Notes on a minibinder for an outer membrane beta-barrel domain

The surface in these notes is mostly nonpolar: a row of greasy and aromatic side chains on neighboring strands, bordered by loops that carry some negative charge. It belongs to an outer membrane protein beta-barrel domain-containing protein from Anaeromyxobacter, and the binder is an 81-residue helical minibinder.

Target sequence: MTKFAWSVLALALLGAPAAARAGGLLELSVGSGARIDPSPTERIPTNVMLTAGYGFADMLKLELGAVANLGDVEDSKFDVDLRPMLVVSPPLFPVYLRGIMTVNSLVEEPVKIGYGGALGVRLGVMGLGAFVEAGVLARIVEVPDAAGVTHDKTFTIVEGRIGGYWD
Starting binder sequence: SLDEELAADFLKKAGEAQKAADEGDDEKTEEKLEELLESLAKIIVEAPNAPAYAIPAAFILIFKLVENPNLRKAFREIVHR

Here is the predicted structure of the unmutated complex.
């Protein structure tokens, strides 16, 4: 995700307008699911995601989602998470893959980084459509132990998402 | 083109902000990050094909913030003003 990802993004910024004719896109979606590891399984808050993106090749799209978790609005903390995403969407199939990075709370400490993927189906006409997807996210969370020493722990989350897109 | 000029300006300012952050100069880092954020805003507002340039620029900014604690510190100072 580090140096290679930066190189790919820099090259896309310099070359994508010359190589691709795809326009911008917007998505609005609702997601929910459960943390399945560590035990016990707990439901996660329902979230709403607004996504902007563009296609830079026939089957590749870069997308940036802003996620508001509906259960996290109780403090003065900034509670919007960001999801840089890469979507692989073959032109022959309605099935797509979504690679996901999650970035929690750039404004509040500590910053939490996650990653995951999703598989989805979309169907649309005339630049407007709907999608449904299911995915798995791995999030790194700092958890204090009984002695007050924090340790990183990976939460495994399954998430379903349904939404609409306009491109 | 204007799109390419704005994108080049963003990349230059991203490098300057990263350099200041790497040097540990908090005041310079904050100044350069403000300039970088302004450059991104210009792409969003002024670029004829804004999505094609603003989205990659935003990815670059996010990845730099993730990688660099000094840059995040500056970001928090700007946001909390």
């Amino acid at each position: 995700m580090t140096k290679f990802a930066w190189s790919v993004l820099a090259l896309a910024l310099l070359g994508a307008p010359a190589a691709a004719r795809a326009g911008g896109l917007l998505e609005l979606s609702v997601g929910s699911g459960a943390r399945i590891d560590p035990s016990p399984t707990e439901r996660i808050p329902t979230n709403v995601m607004l996504t902007a993106g563009y296609g830079f090749a026939d089957m590749l799209k870069l997308e940036l989602g802003a996620v508001a978790n509906l259960g996290d609005v109780e403090d003065s903390k900034f509670d919007v998470d960001l999801r840089p995403m890469l979507v692989v969407s073959p032109p022959l199939f309605p099935v797509y893959l979504r690679g996901i990075m999650t970035v929690n709370s750039l404004v509040e400490e500590p910053v939490k980084i996650g990653y995951g993927g999703a598989l989805g189906v979309r169907l649309g006409v005339m630049g407007l459509g709907a999608f449904v997807e299911a995915g798995v996210l791995a999030r790194i969370v700092e958890v204090p132990d009984a002695a007050g020493v924090t340790h990183d722990k990976t939460f495994t989350i399954v998430e379903g998402r349904i939404g609409g897109y306009w491109d | 083109s204007l799109d390419e000029e704005l994108a080049a300006d963003f990349l230059k300012k991203a490098g300057e902000a990263q350099k200041a952050a790497d040097e540990g100069d908090d005041e310079k880092t904050e100044e350069k990050l403000e300039e970088l954020l302004e450059s991104l805003a210009k792409i969003i507002v002024e670029a004829p094909n804004a999505p094609a340039y603003a989205i990659p620029a935003a990815f670059i900014l996010i990845f730099k913030l993730v990688e660099n604690p000094n840059l995040r510190k500056a970001f928090r100072e700007i946001v909390h003003r």

In the starting model, helix 3 of the binder does most of the covering. Its Pro51, Ala52 and Ile55 sit near target Tyr54. Phe59 lies over target Leu62, Glu63, Leu64 and Pro84, and Ile62 over target Leu64 and Leu82. Phe63 and Val66 continue toward target Met101, Val103 and Ile113. Helix 4 lies along the loops, where Phe75 and Val79 meet target Val107 and Arg76 forms a salt bridge with target Glu109.

Every structure and every verdict here is computed; none is measured. The working design is the one each trial modifies, and a variant replaces it only when it is predicted to be better.

Trial 1 combines A7S, in helix 1, with Y53E, in helix 3. Modelled target engagement is greatly reduced relative to the working design, which stays as it is. Neither Ala7 nor Tyr53 has a steady target contact beforehand, and the variant gives no reliable placement to compare. The contacts therefore do not explain the loss, though a new charge at position 53, close to a nonpolar interface, may contribute.

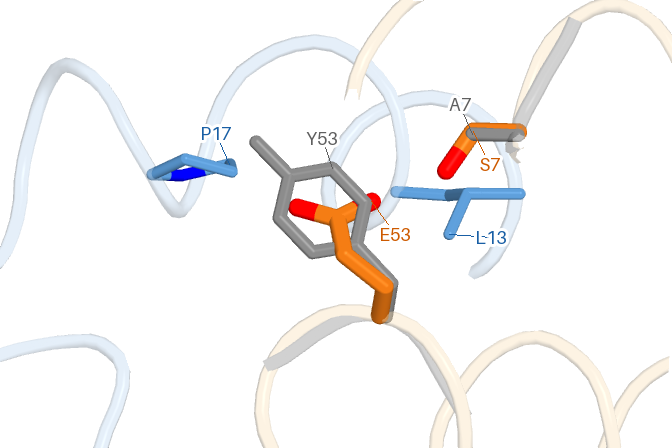
Close-up of Y53E and A7S, with the variant laid onto the earlier design's pose; old side chains are gray, new ones orange, and target residues, including Leu13 and Pro17, blue. Dashes in these pictures mark polar contacts in a single prediction; a bond that most other predictions lack is treated as absent in the text.

Trial 2 combines I44Y, in helix 2, with A52G, in helix 3. The predicted affinity class is improved, and this variant becomes the working design. Ile44 has no steady contact, whereas Tyr44 rests against target Gly15. Ala52 packs against target Tyr54, and Gly52 only grazes it. The whole binder also shifts on the target. The larger aromatic side chain probably adds contact area, but the two mutations arrive together, so neither can be credited alone.

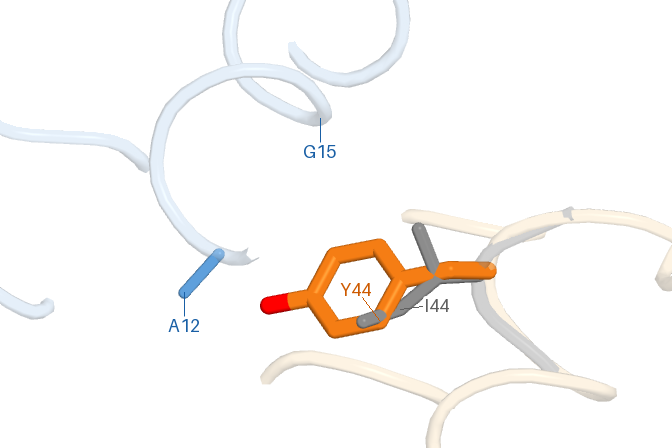
Close-up of I44Y, with the old binder laid onto the new pose, near target Ala12 and Gly15.

Trial 3 combines F59H, in helix 3, with V79E, in helix 4. The variant is predicted to bind much more weakly than the working design, which is kept. Before the change, Phe59 covers target Leu62, Glu63 and Pro84, while Val79 packs on target Val107 and its backbone hydrogen-bonds to target Thr2. The model finds no dependable placement for the variant. A charged glutamate where valine meets a nonpolar residue is a plausible cost, but the trial does not separate the two mutations.

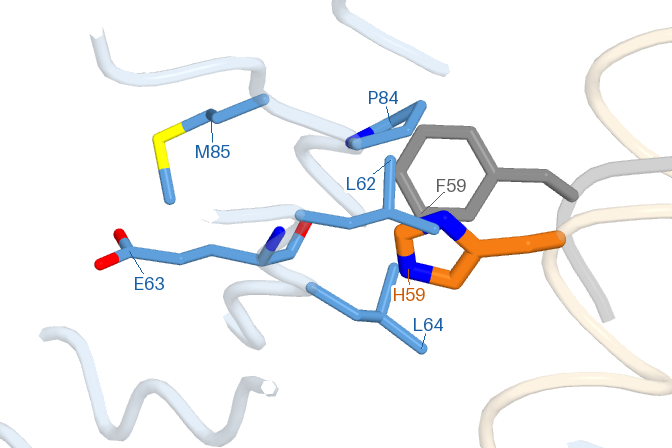
Close-up of F59H, with target Leu62, Glu63, Leu64, Pro84 and Met85.

Trial 4 combines F59P, in helix 3, with R72K, in helix 4. When you put this pair into the binder, predicted affinity for the target falls sharply, and the working design stands. Phe59 has the contacts just described; Arg72 packs on target Leu106 and Val111 and forms a salt bridge with target Glu109. No trustworthy pose comes back. Proline tends to break a helix, which may matter here, whereas lysine at least keeps the positive charge. Still, the effects remain entangled.

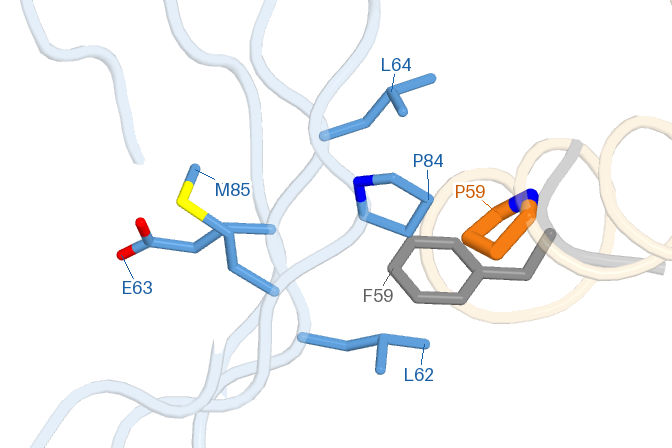
Close-up of F59P, with the variant laid onto the earlier design's pose, near target Leu62, Glu63, Leu64, Pro84 and Met85.

Trial 5 makes a single mutation, F59W, in helix 3. Modelled target engagement is improved relative to the working design, and the variant takes its place. Trp59 keeps the packing on target Leu62 and Pro84, adds target Met85, and its side chain hydrogen-bonds to the backbone of target Glu63. The likely reason is that tryptophan offers a broad aromatic surface plus a polar group that phenylalanine lacks.

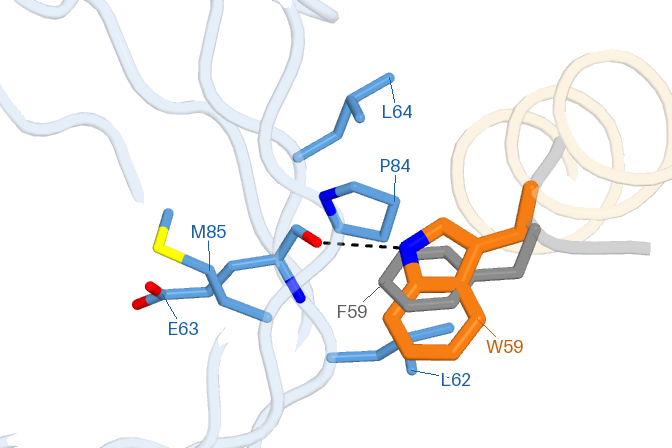
Close-up of F59W, with target Leu62, Glu63, Leu64, Pro84 and Met85.

Trial 6 combines L40D, in helix 2, with A58F, in helix 3. The predicted affinity class is badly compromised, and the working design is unchanged. Leu40 has no steady contact and Ala58 only brushes target Leu64, so little direct contact is at stake. The variant yields no convincing pose. Aspartate brings charge toward a nonpolar area and phenylalanine is much bulkier than alanine; either could hurt, and the trial cannot say which does.

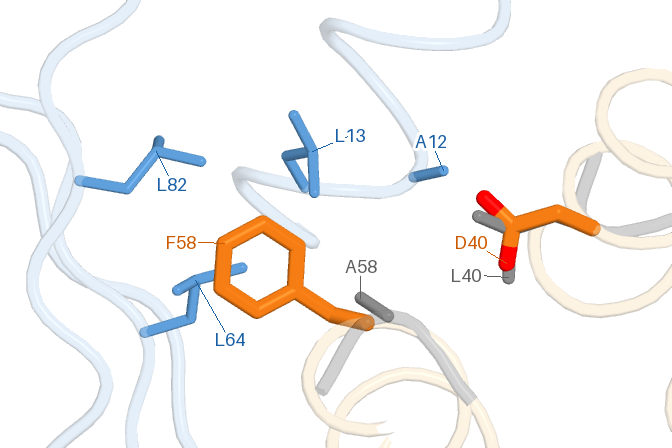
Close-up of A58F and L40D, with the variant laid onto the earlier design's pose, near target Ala12, Leu13, Leu64 and Leu82.

Trial 7 makes a single mutation, W59V, in helix 3. The variant is predicted to bind more weakly than the working design, which is retained. Trp59 packs on target Leu62, Pro84 and Met85 and hydrogen-bonds to the backbone of Glu63. Val59 keeps only Leu62. Valine is small and has no polar side-chain group, which fits the lost contacts.

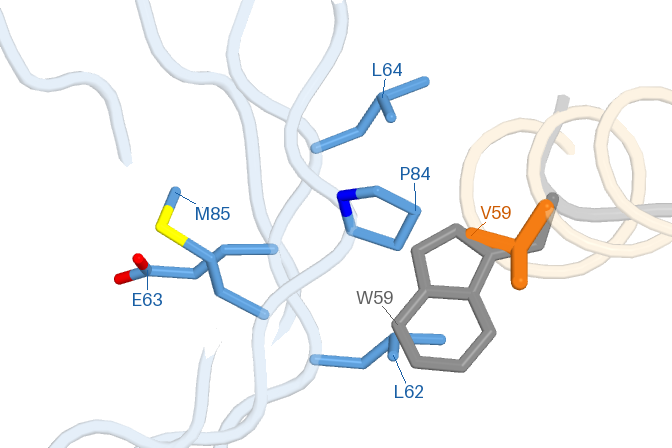
Close-up of W59V, with target Leu62, Glu63, Leu64, Pro84 and Met85.

Trial 8 combines Y44I, in helix 2, with G52W, in helix 3. When you put both into the binder, predicted affinity for the target falls heavily, so the working design stays. Tyr44 packs on target Ala12 and Gly15, and its side chain hydrogen-bonds to the backbone of target Leu13. Gly52 lies lightly against target Tyr54. The variant has no well-defined pose. Isoleucine cannot make that side-chain hydrogen bond, and tryptophan is far larger than glycine, so both are suspects.

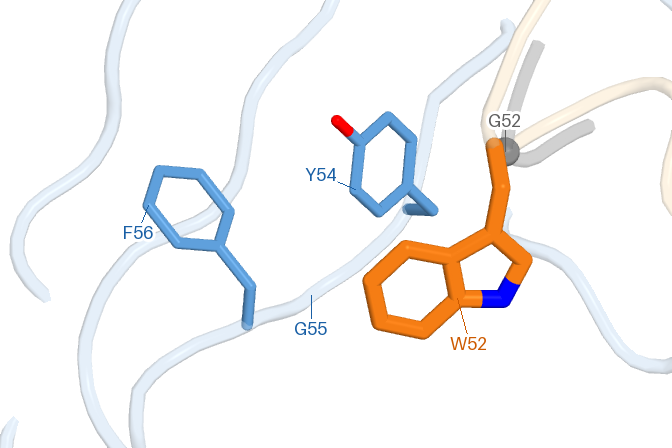
Close-up of G52W, with target Tyr54, Gly55 and Phe56.

Trial 9 combines L61V, in helix 3, with R72H, in helix 4. Modelled target engagement is greatly reduced relative to the working design, which carries on. Leu61 has no steady contact. Arg72 packs on target Glu109 and Val111 and has a salt bridge with Glu109. The variant's placement is too uncertain to read. Histidine is mostly uncharged at neutral pH, so a weakened salt bridge is a reasonable inference, though L61V is not ruled out.

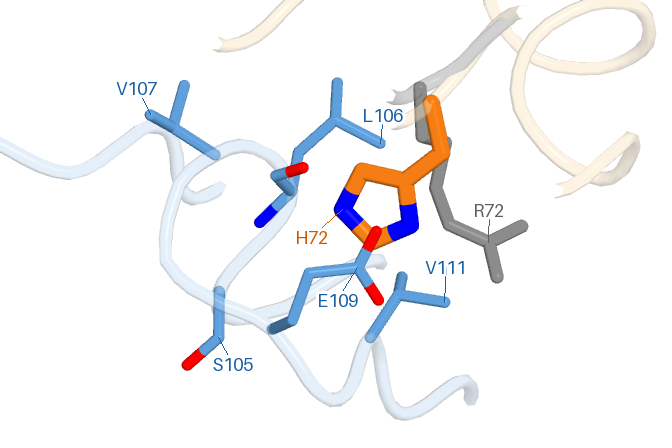
Close-up of R72H, with the variant laid onto the earlier design's pose, near target Ser105, Leu106, Val107, Glu109 and Val111.

Trial 10 combines W59H and I62L, both in helix 3. The predicted affinity class is improved, and the variant becomes the working design. His59 packs on target Leu62, Glu63, Leu64 and Pro84 and keeps the side-chain hydrogen bond to the backbone of Glu63. Position 62 trades target Leu64 for Pro84 and Val103 while holding Leu82. Elsewhere, Phe63 gains Pro84, Ile55 gains Tyr54, and Asn49 loses its packing on Tyr54. Histidine is aromatic and polar, which suits this mixed spot, but the pair shares the credit.

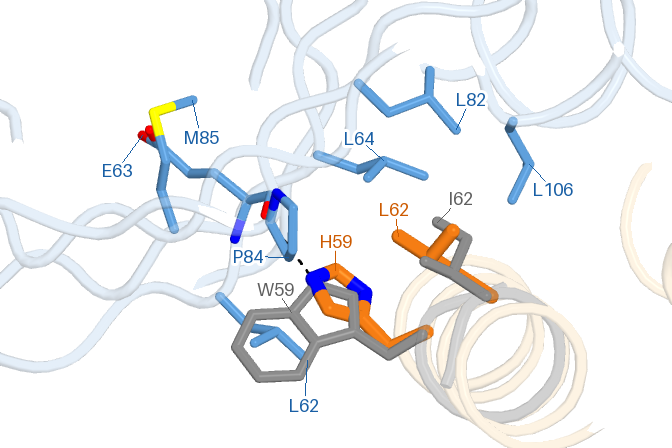
Close-up of W59H and I62L, with target Leu62, Glu63, Leu64, Leu82, Pro84, Met85 and Leu106.

Trial 11 makes a single mutation, L62F, in helix 3. The variant is predicted to bind much more weakly than the working design, which remains. Phe62 keeps target Leu82, Pro84 and Val103 and even adds Leu106. Yet in helix 4, Arg72 no longer packs on target Glu109 and His80 loses its hydrogen bond to target Glu108. The larger ring may crowd its surroundings, though the contacts do not fully account for so large a drop.

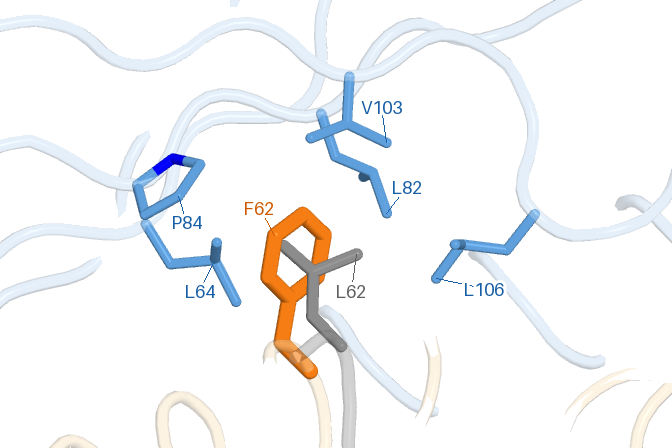
Close-up of L62F, with target Leu64, Leu82, Pro84, Val103 and Leu106.

Trial 12 combines P48E, in a loop, with H80R, in helix 4. When you put these into the binder, predicted affinity for the target falls markedly, and the working design holds. Pro48 has no steady contact, and neither does Glu48. His80 packs on target Val107 and hydrogen-bonds to target Glu108; Arg80 does neither. The binder shifts, and Tyr44 leaves target Leu11. The lost contacts at position 80 may explain part of this, even though arginine's charge is opposite to that of the nearby glutamates.

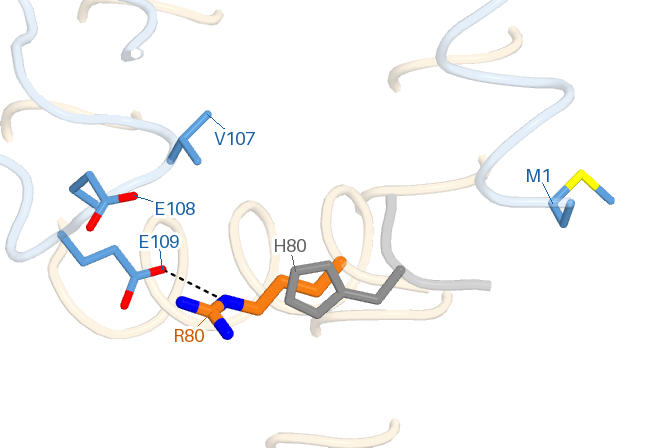
Close-up of H80R, with target Met1, Val107, Glu108 and Glu109.

Trial 13 combines P48E with E67D, in helix 3. Modelled target engagement is comparable to that of the working design, which is not replaced. Glu48 comes only lightly near target Arg21, and position 67 touches nothing steadily before or after. Ala41, Tyr44 and Arg81 lose packing on target Val8, Leu11 and Thr2, with no net predicted cost.

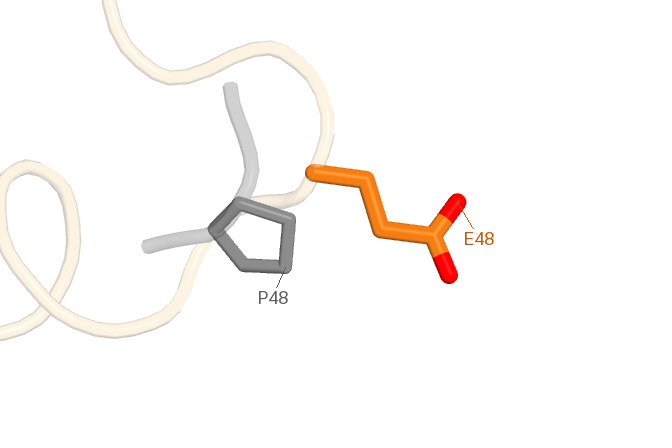
Close-up of P48E, with no target residue close enough to be drawn.

Trial 14 makes a single mutation, E67D. The predicted affinity class is unaltered, and the working design continues. Both residues are negatively charged and neither contacts the target steadily, which fits the small effect. Pro51 gains target Ala18, and Ala41 loses Val8.

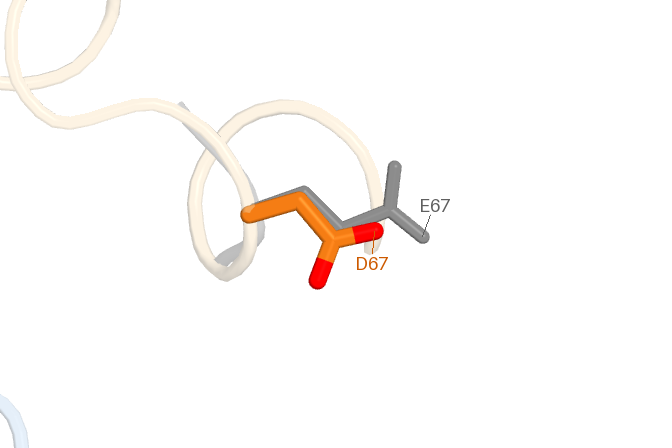
Close-up of E67D, with no target residue close enough to be drawn.

Trial 15 makes a single mutation, E77K, in helix 4. The variant and the working design are predicted to bind about the same, and the latter is kept. The charge reverses, but neither side chain has a steady target contact, so the swap probably matters little. Ala41 again loses target Val8.

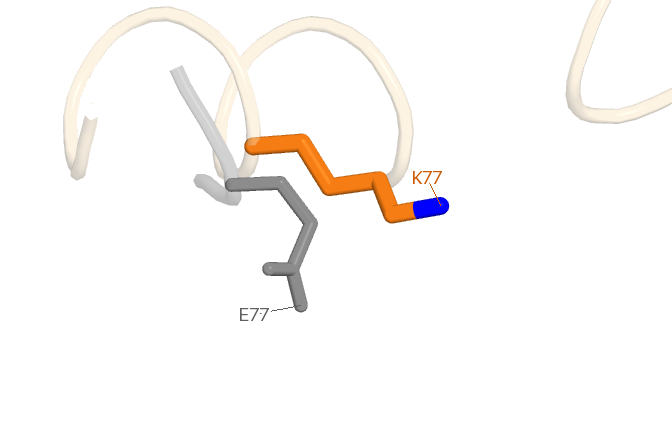
Close-up of E77K, with no target residue close enough to be drawn.

Trial 16 combines E27D, in helix 2, with P48E. When you put them into the binder, predicted affinity for the target holds, and the working design is unchanged. Position 27 has no steady contact with either residue, and Glu48 makes only a faint approach to target Arg21. Pro51 gains target Ala18.

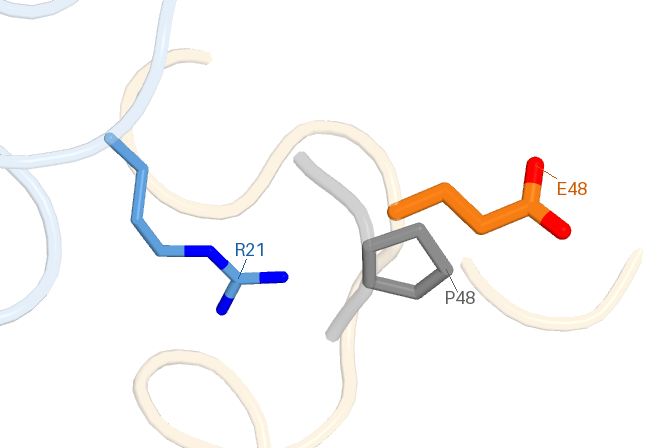
Close-up of P48E, with target Arg21.

Trial 17 makes a single mutation, I60V, in helix 3. Modelled target engagement is comparable to that of the working design, which stays. Position 60 has no steady target contact before or after, and both residues are nonpolar, so little change is unsurprising. Ala41 and Arg81 lose packing on target Val8 and Thr2.

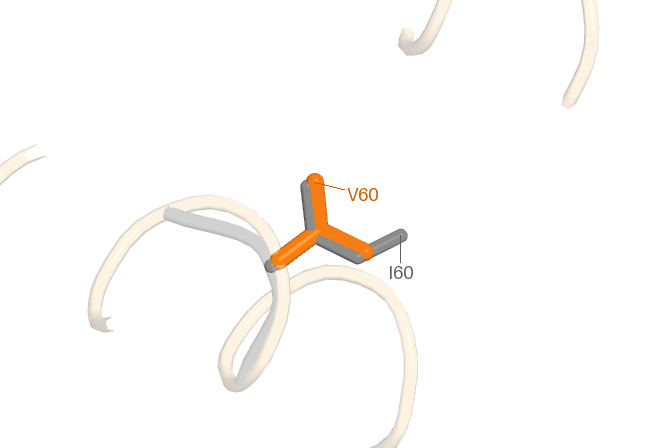
Close-up of I60V, with no target residue close enough to be drawn.

The best design overall is the one from trial 10. It differs from the start by I44Y, A52G, F59H and I62L, and is predicted to be far better.

Final binder sequence: SLDEELAADFLKKAGEAQKAADEGDDEKTEEKLEELLESLAKIYVEAPNAPGYAIPAAHILLFKLVENPNLRKAFREIVHR

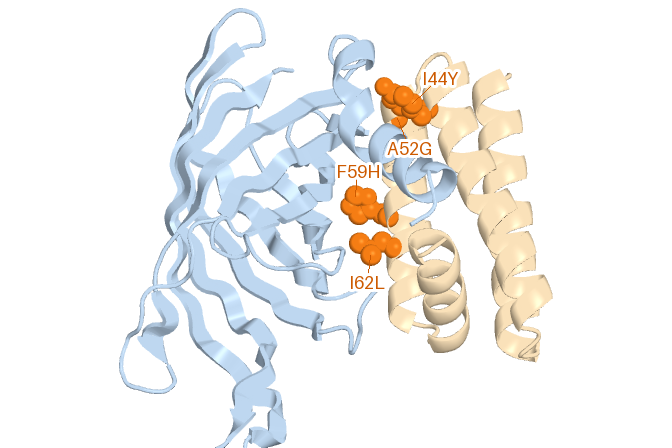
The whole final complex, with the target pale blue, the binder pale orange, and the side chains that differ from the start shown as orange spheres.

What does this target want from a binder? The predictions favor a nonpolar helix 3 over the strands, with one polar opportunity at position 59. There, an aromatic side chain that can also hydrogen-bond to the backbone of target Glu63 does well: tryptophan beats phenylalanine on its own, and histidine succeeds alongside I62L, though it fails alongside V79E. Valine is too little, and proline is best avoided in mid-helix. Position 62 favors leucine near target Leu82, Pro84 and Val103; phenylalanine there is costly.

Tyrosine at 44 and glycine at 52 are favored as a pair, and reversing the first while placing tryptophan at the second is strongly disfavored. On helix 4, arginine at 72 facing target Glu109 looks worth keeping, since both trials that replace it do badly, though each carries a second mutation. Histidine at 80 also looks worth keeping: P48E is tolerated in two other pairs, which points suspicion at H80R without proving it. New charge at positions 40, 53 and 79 appears only in failing pairs, so it is a risk rather than a proven fault. Positions 27, 48, 60, 67 and 77 sit away from the main contacts and tolerate the changes tried, so they offer freedom but, so far, no predicted gain.